# Editing a nanobody against a PIN-family toxin

The target is a putative bacterial PIN-family toxin from a toxin-antitoxin system, possibly just one domain: MLKVVLDTNIIVSAVAFGRLPANILERAVEGEFINVTSDFILQEVETVLVKKFRWSIQDAQDVITLLLGFSELVKPQVQIVALDYPPDNHILECAIAGKADLIVTGDKKHLLPLKQYEGIRILSVGAFLDWINTVR

The starting binder is a nanobody: QVQLQESGGGLVQPGGSLRLSCAASGSIFYMFYTGWYRQAPGKQREQVATINREGDTDYADSVKGRFTISRDNAKNTVYLQMNSLKPEDTAVYYCNALFLDRGRQPIVSWGQGTQVTVSS

Co-folded model of the target and the binder:
Amino acid sequence: MLKVVLDTNIIVSAVAFGRLPANILERAVEGEFINVTSDFILQEVETVLVKKFRWSIQDAQDVITLLLGFSELVKPQVQIVALDYPPDNHILECAIAGKADLIVTGDKKHLLPLKQYEGIRILSVGAFLDWINTVR
Amino acid sequence: QVQLQESGGGLVQPGGSLRLSCAASGSIFYMFYTGWYRQAPGKQREQVATINREGDTDYADSVKGRFTISRDNAKNTVYLQMNSLKPEDTAVYYCNALFLDRGRQPIVSWGQGTQVTVSS
């Protein structure tokens, strides 16, 4: 079973606006792949929804309940300092701890330019959807 | 279990209007986002409009200014008001939604679809 880390902004975009990120989230809910996540990602999703999007705390917490209902929660034990932006290092930490196959992100500045990290491929939303639609 | 049921489709002349409804029923704790998709024969399903629980909306460029999505959270129902209809809007319209059921389990659900035909 494919293991994928969805970065914070993929999850936030899915629940706030739908579009292609929602299709990815729905495929994870339906069991097409395993979503791997961490306490950092969950806390960041809640913070962004409440502080940036002005959602009620309860609505943001229901998103966390949703994510826990279908995700594999990992607890990274190793600190990674690969990027100049610490939140993105936490995405890599989650992926390593969960032995993820893929990271899906919209981060063109730090994560996407890496293309891969220790054998873990890093894909945009569109590239991931193209890839999963062709994988049998 | 959660079910979605569309209604309000039909035959309409170009320039006309239709109002689609999508009612969710069953063991629903929370409906996150919901939206409308459409599929014309031989084409891929495309997103038409979405609305989240907070009321934020998103529209495909092809329908902006003509279609309006809204929702009634108390009734777990979503609506699509379609104005200034064109032959290109002819398709089967589907609603979908992401839920938590009363057992706090995630569910994705799709309706069976309702036909919209725009023709003289």
């Amino acid at each position: 079973m494919l293991k994928v880390v969805l970065d914070t902004n993929i999850i936030v975009s899915a629940v706030a606006f739908g579009r292609l990120p929602a299709n990815i989230l729905e495929r994870a809910v339906e069991g097409e792949f395993i979503n791997v996540t961490s306490d950092f990602i969950l806390q960041e999703v809640e913070t962004v929804l409440v502080k940036k999007f002005r959602w009620s705390i309860q609505d943001a917490q229901d998103v966390i309940t949703l994510l826990l209902g279908f995700s594999e929660l990992v607890k990274p034990q190793v600190q990674i300092v690969a990027l100049d932006y610490p939140p993105d290092n936490h995405i890599l930490e989650c992926a390593i701890a969960g032995k993820a196959d893929l990271i899906v992100t919209g981060d063109k500045k730090h994560l996407l330019p890496l293309k891969q990290y220790e054998g873990i491929r890093i894909l945009s939303v569109g590239a991931f959807l193209d890839w999963i639609n062709t994988v049998r | 279990q959660v079910q979605l049921q569309e209604s309000g489709g039909g035959l309409v002349q170009p320039g006309g209007s239709l109002r689609l409804s999508c009612a969710a029923s069953g063991s629903i704790f929370y409906m996150f986002y919901t939206g409308w998709y459409r599929q014309a024969p031989g084409k891929q399903r495309e997103q038409v409009a979405t609305i989240n629980r907070e009321g934020d909306t998103d529209y495909a460029d092809s329908v902006k200014g003509r279609f309006t999505i809204s929702r009634d959270n108390a009734k777990n129902t979503v609506y699509l008001q379609m104005n200034s209809l064109k032959p290109e809007d002819t398709a089967v319209y589907y609603c979908n939604a992401l839920f938590l059921d009363r057992g706090r389990q995630p569910i994705v659900s799709w309706g069976q679809g309702t036909q919209v035909t725009v023709s003289s």

The site is mostly helical. Target V15, V29, V63, L66 and F70 offer hydrophobic surface, alongside acidic E26, E30, D59 and D62, while loops contribute R19 and W55. Numbering is sequential along each chain, without an antibody scheme.

Nothing here is measured: all structures and binding effects are computed predictions. Each variant is built on and compared with the reference, the best design so far.

## Y to L at 33, N to I at 96

I'd call Y to L at position 33 with N to I at position 96 a large predicted loss for binding. In the reference, Y33 (CDR1) and N96 (CDR3) hydrogen-bond to target E26, and Y33 also packs against target A14, V15 and A22. The variant has no reliable pose. Neither replacement can hydrogen-bond through its side chain, which may leave E26 unsatisfied.

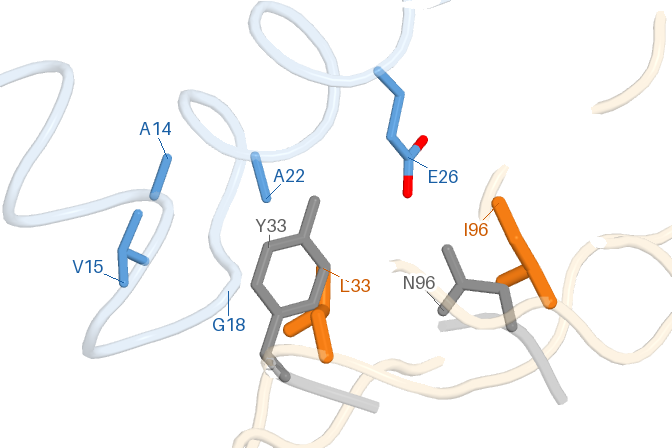
Y to L at position 33 and N to I at position 96 near target A22 and E26, with old side chains gray, new ones orange and target residues blue. The close-ups each come from a single predicted structure, whose polar contacts are dashed; some don't hold up in repeat predictions, and the text doesn't count them.

## R to V at 53

The bottom line on R to V at position 53 is poorer predicted binding. In CDR2, R53 only grazes target D59, whereas valine packs against target W55 and D59. However, binder Y33 loses target A14 and V15. That loss, or removing a positive charge beside an acid, may outweigh the new packing.

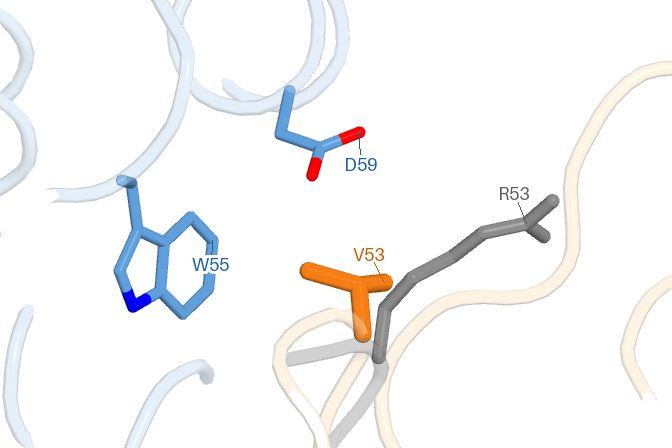
R to V at position 53, with target W55 and D59.

## F to Y at 32, P to K at 106

With F to Y at position 32 and P to K at position 106, predicted binding falls far below the reference. F32 (CDR1) ordinarily lies against target D62, V63 and L66, and P106 (CDR3) against target V29, L66, G69 and F70. No dependable pose emerges. Both edits add polarity to largely hydrophobic contacts, so either could be responsible.

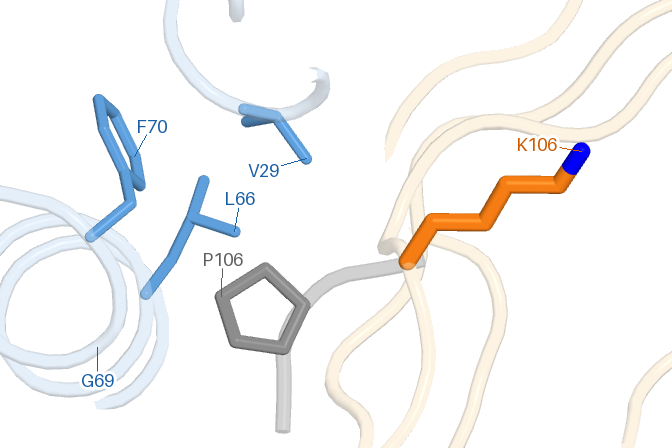
P to K at position 106, overlaid on the earlier pose, with target V29, L66, G69 and F70.

## D to Q at 58

D to Q at position 58 leaves a weaker predicted binder. D58, in CDR2, forms a salt bridge with target R19. Neutral glutamine packs against target F17 instead, and binder Y33 loses target V15. The charge pair seems worth more than the new contact.

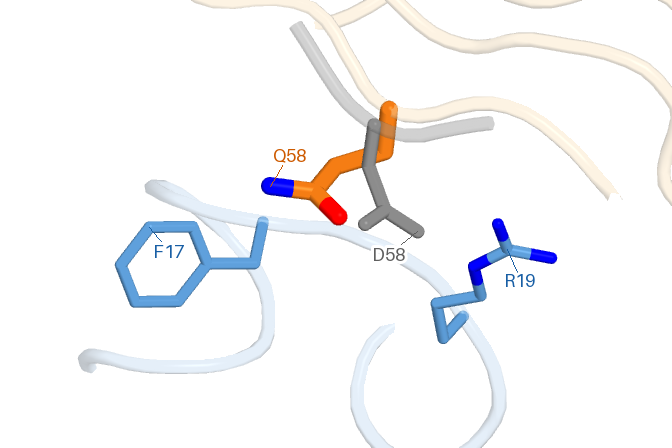
D to Q at position 58, with target F17 and R19.

## Y to I at 30

Swapping Y to I at position 30 is expected to strengthen binding. This CDR1 residue gives up its hydrogen bond and packing with target D59 but stays against target D62. Binder R53 now forms salt bridges with both acids, although binder R104 loses target T65. The smaller side chain plausibly makes room for the arginine. This variant becomes the reference.

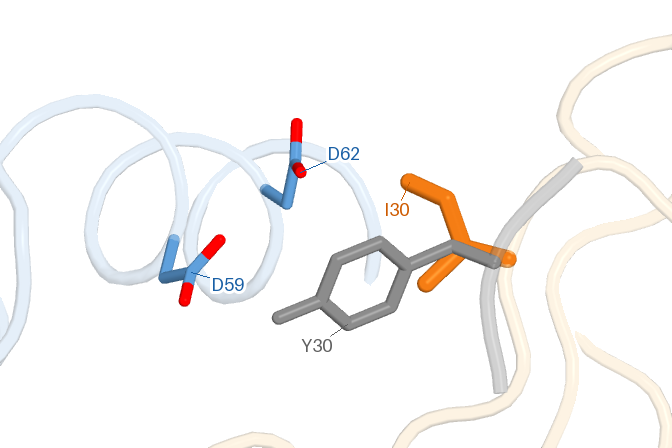
Y to I at position 30, with target D59 and D62.

## N to D at 52, Y to N at 59

After N to D at position 52 and Y to N at position 59, modelled binding is greatly reduced. In CDR2, N52 hydrogen-bonds to the backbone of target A16 and touches target W55, while binder Y59 has no steady contact. The variant's pose is unresolved. Aspartate lacks asparagine's hydrogen-bond donor, a plausible cause, but the edit at 59 could also disturb the binder itself.

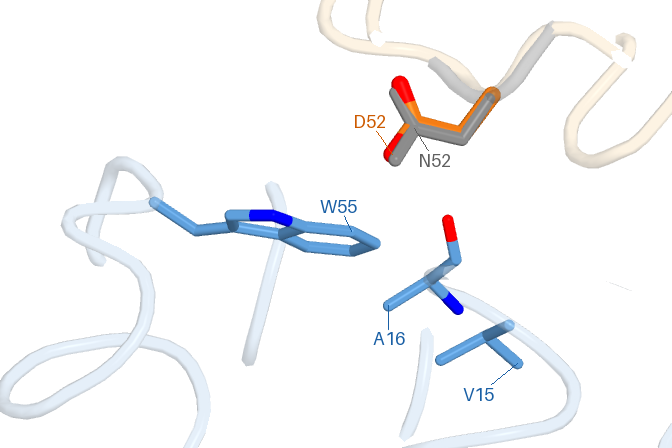
N to D at position 52, overlaid on the earlier pose, with target V15, A16 and W55.

## N to L at 52

I'd call N to L at position 52 a heavy loss in predicted binding. Leucine packs against target A16 and F17 but cannot make the hydrogen bond to A16. Binder Q47 and T50 also lose their bonds to the backbone of target R19 and F17, and binder Y33 loses target V15. N52 appears to anchor this whole polar network.

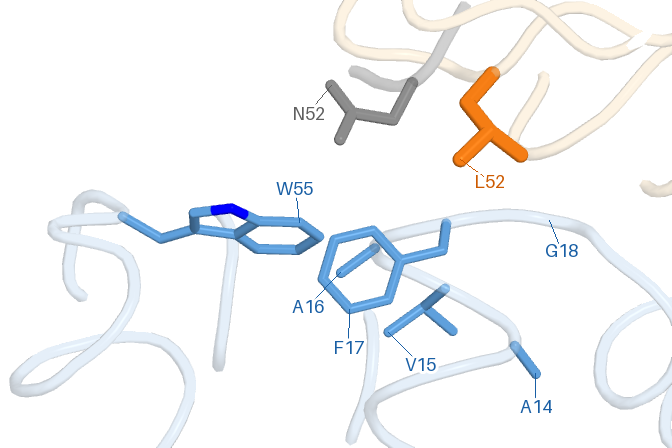
N to L at position 52, with target A16, F17, W55 and their neighbours.

## D to E at 56

The upshot of D to E at position 56 is essentially unaffected predicted binding. This CDR2 aspartate just brushes target W55, and the longer glutamate brushes target F53 and W55. A conservative edit at the rim apparently matters little, and the reference keeps D56.

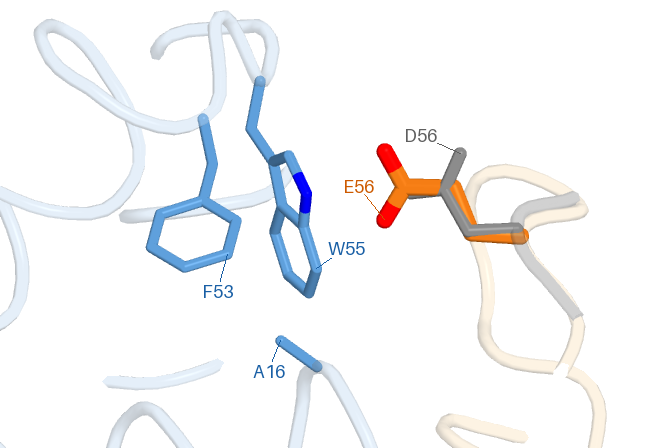
D to E at position 56, with target A16, F53 and W55.

## D to S at 58, V to I at 108

With D to S at position 58 and V to I at position 108, computed binding drops sharply. Serine reduces the salt bridge with target R19 to a hydrogen bond, and binder Y33 again loses target V15. In CDR3, isoleucine touches target E26, V29 and E30, just as valine does. The glutamine variant makes the lost charge a suspect, but isoleucine's bulk may contribute.

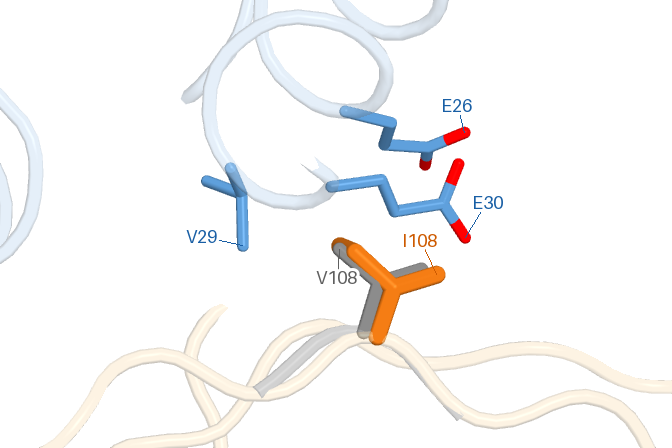
V to I at position 108, with target E26, V29 and E30.

## L to S at 100, Q to S at 105

L to S at position 100 with Q to S at position 105 leaves a much weaker predicted binder. Both sit in CDR3, where L100 packs against target T65 and L66, and Q105 has no lasting contact. The variant cannot be placed reliably. Lost hydrophobic packing is the likelier explanation, though neither edit is tested alone.

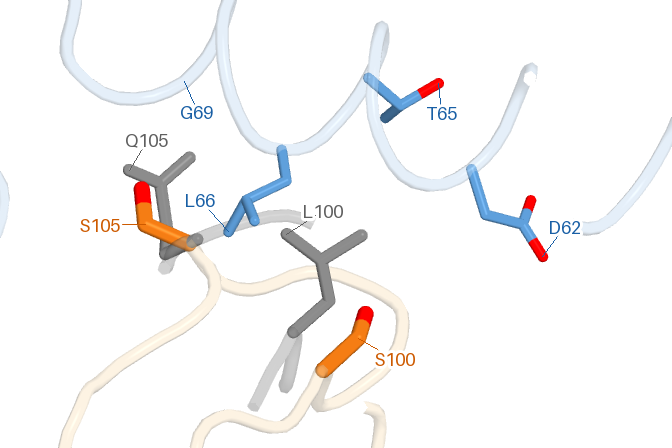
L to S at position 100 and Q to S at position 105, overlaid on the earlier pose, with target D62, T65, L66 and G69.

## V to E at 108

Swapping V to E at position 108 is expected to weaken binding greatly. Valine rests against target V29, beside target E26 and E30. The variant yields no trustworthy pose, probably because it brings a negative charge up to those acids.

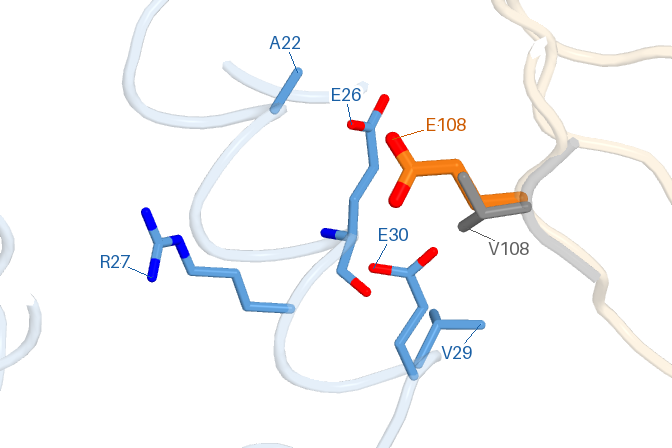
V to E at position 108, overlaid on the earlier pose, with target E26, V29, E30 and their neighbours.

## E to Q at 54, N to R at 96

After E to Q at position 54 and N to R at position 96, modelled binding is about unchanged. In CDR2, glutamine stays on target W55 and replaces a like-charge contact with target D59 by a hydrogen bond. R96 trades a hydrogen bond to target E26 for salt bridges with E26 and E30, while binder R53 stops packing against D59. These mostly attractive changes do not explain the flat result. Neither edit is carried forward.

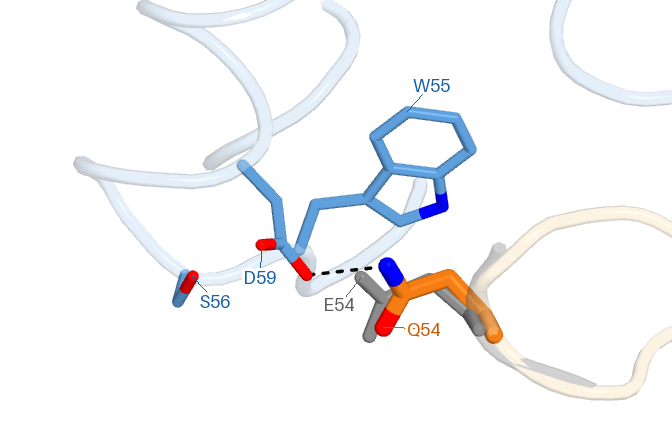
E to Q at position 54, with target W55, S56 and D59.

## P to L at 106

I'd call P to L at position 106 a major predicted setback for binding. Proline sits against target V29, L66, G69 and F70, and with leucine no credible pose forms. Since the lysine-bearing variant also fares badly, hydrophobicity alone seems insufficient. Proline's compact shape or its restraint of CDR3 may be what counts.

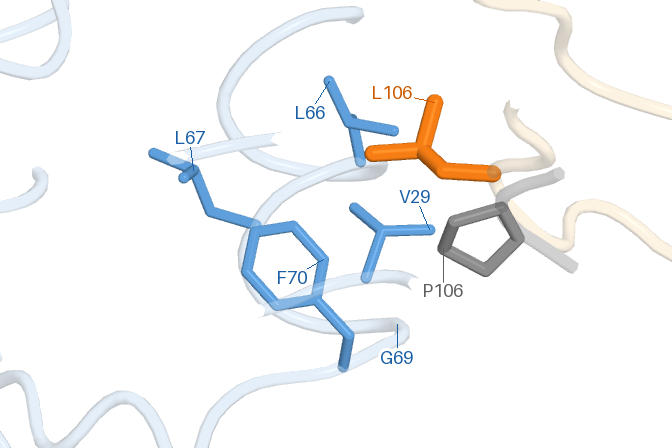
P to L at position 106, overlaid on the earlier pose, with target V29, L66, L67, G69 and F70.

## F to I at 32, F to L at 99

The verdict on F to I at position 32 with F to L at position 99 is poorer predicted binding. I32 keeps target D62 and L66 but exchanges V63 for V15. Position 99, in CDR3, only skims target L66 either way, and binder R104 regains target T65. The ring at 32 may fit better, but the two edits cannot be separated.

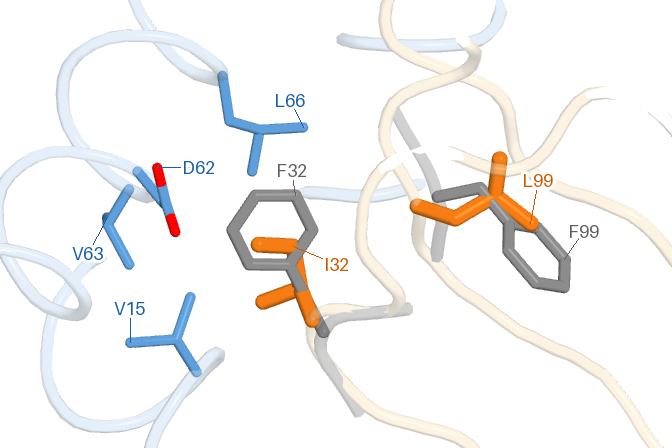
F to I at position 32 and F to L at position 99, with target V15, D62, V63 and L66.

## I to H at 30, E to Q at 54

With I to H at position 30 and E to Q at position 54, predicted binding rises above the reference. Histidine adds packing against target D59 and a hydrogen bond to target D62. Q54 again replaces repulsion from D59 with a hydrogen bond. Binder R53 loses its D62 salt bridge and D59 packing, while binder R104 regains target T65. Neutral polar groups seem to suit this acidic patch, though neither edit earns the credit alone. Both are kept.

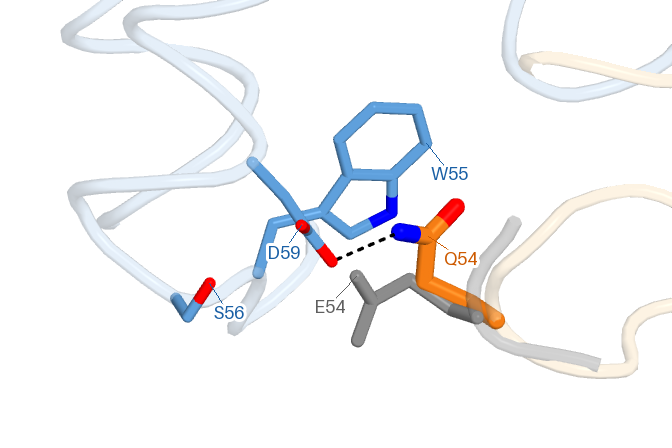
E to Q at position 54, with target W55, S56 and D59.

## The resulting design

The best design overall carries Y to H at position 30 and E to Q at position 54. It has a confidently modelled interface and is predicted to bind better than the start: QVQLQESGGGLVQPGGSLRLSCAASGSIFHMFYTGWYRQAPGKQREQVATINRQGDTDYADSVKGRFTISRDNAKNTVYLQMNSLKPEDTAVYYCNALFLDRGRQPIVSWGQGTQVTVSS

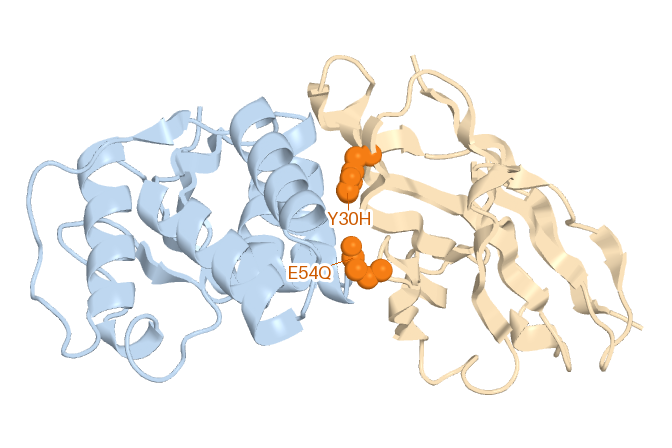
The final complex, with the target pale blue, the binder pale orange and side chains that differ from the start as orange spheres.

## What this target wants from a binder

The predictions favor close-fitting nonpolar side chains over target V29, V63, L66 and F70, supplied by binder F32, L98, L100, P106 and V108. Proline at 106 has the most direct support, while the evidence at 32 and 100 comes from paired edits.

Around that surface, they favor matched polar partners. Binder Y33 and N96 hydrogen-bond to target E26, Q47 and N52 engage the target backbone, and D58 pairs with target R19. Near target D59 and D62, the preferred combination is binder H30, R53 and Q54.

They argue against an acid at 108, a hydrophobic replacement at 52 or 53, and losing the charge at 58. Watch the neighbours too: every variant that pulls binder Y33 off target V15 is predicted to bind worse.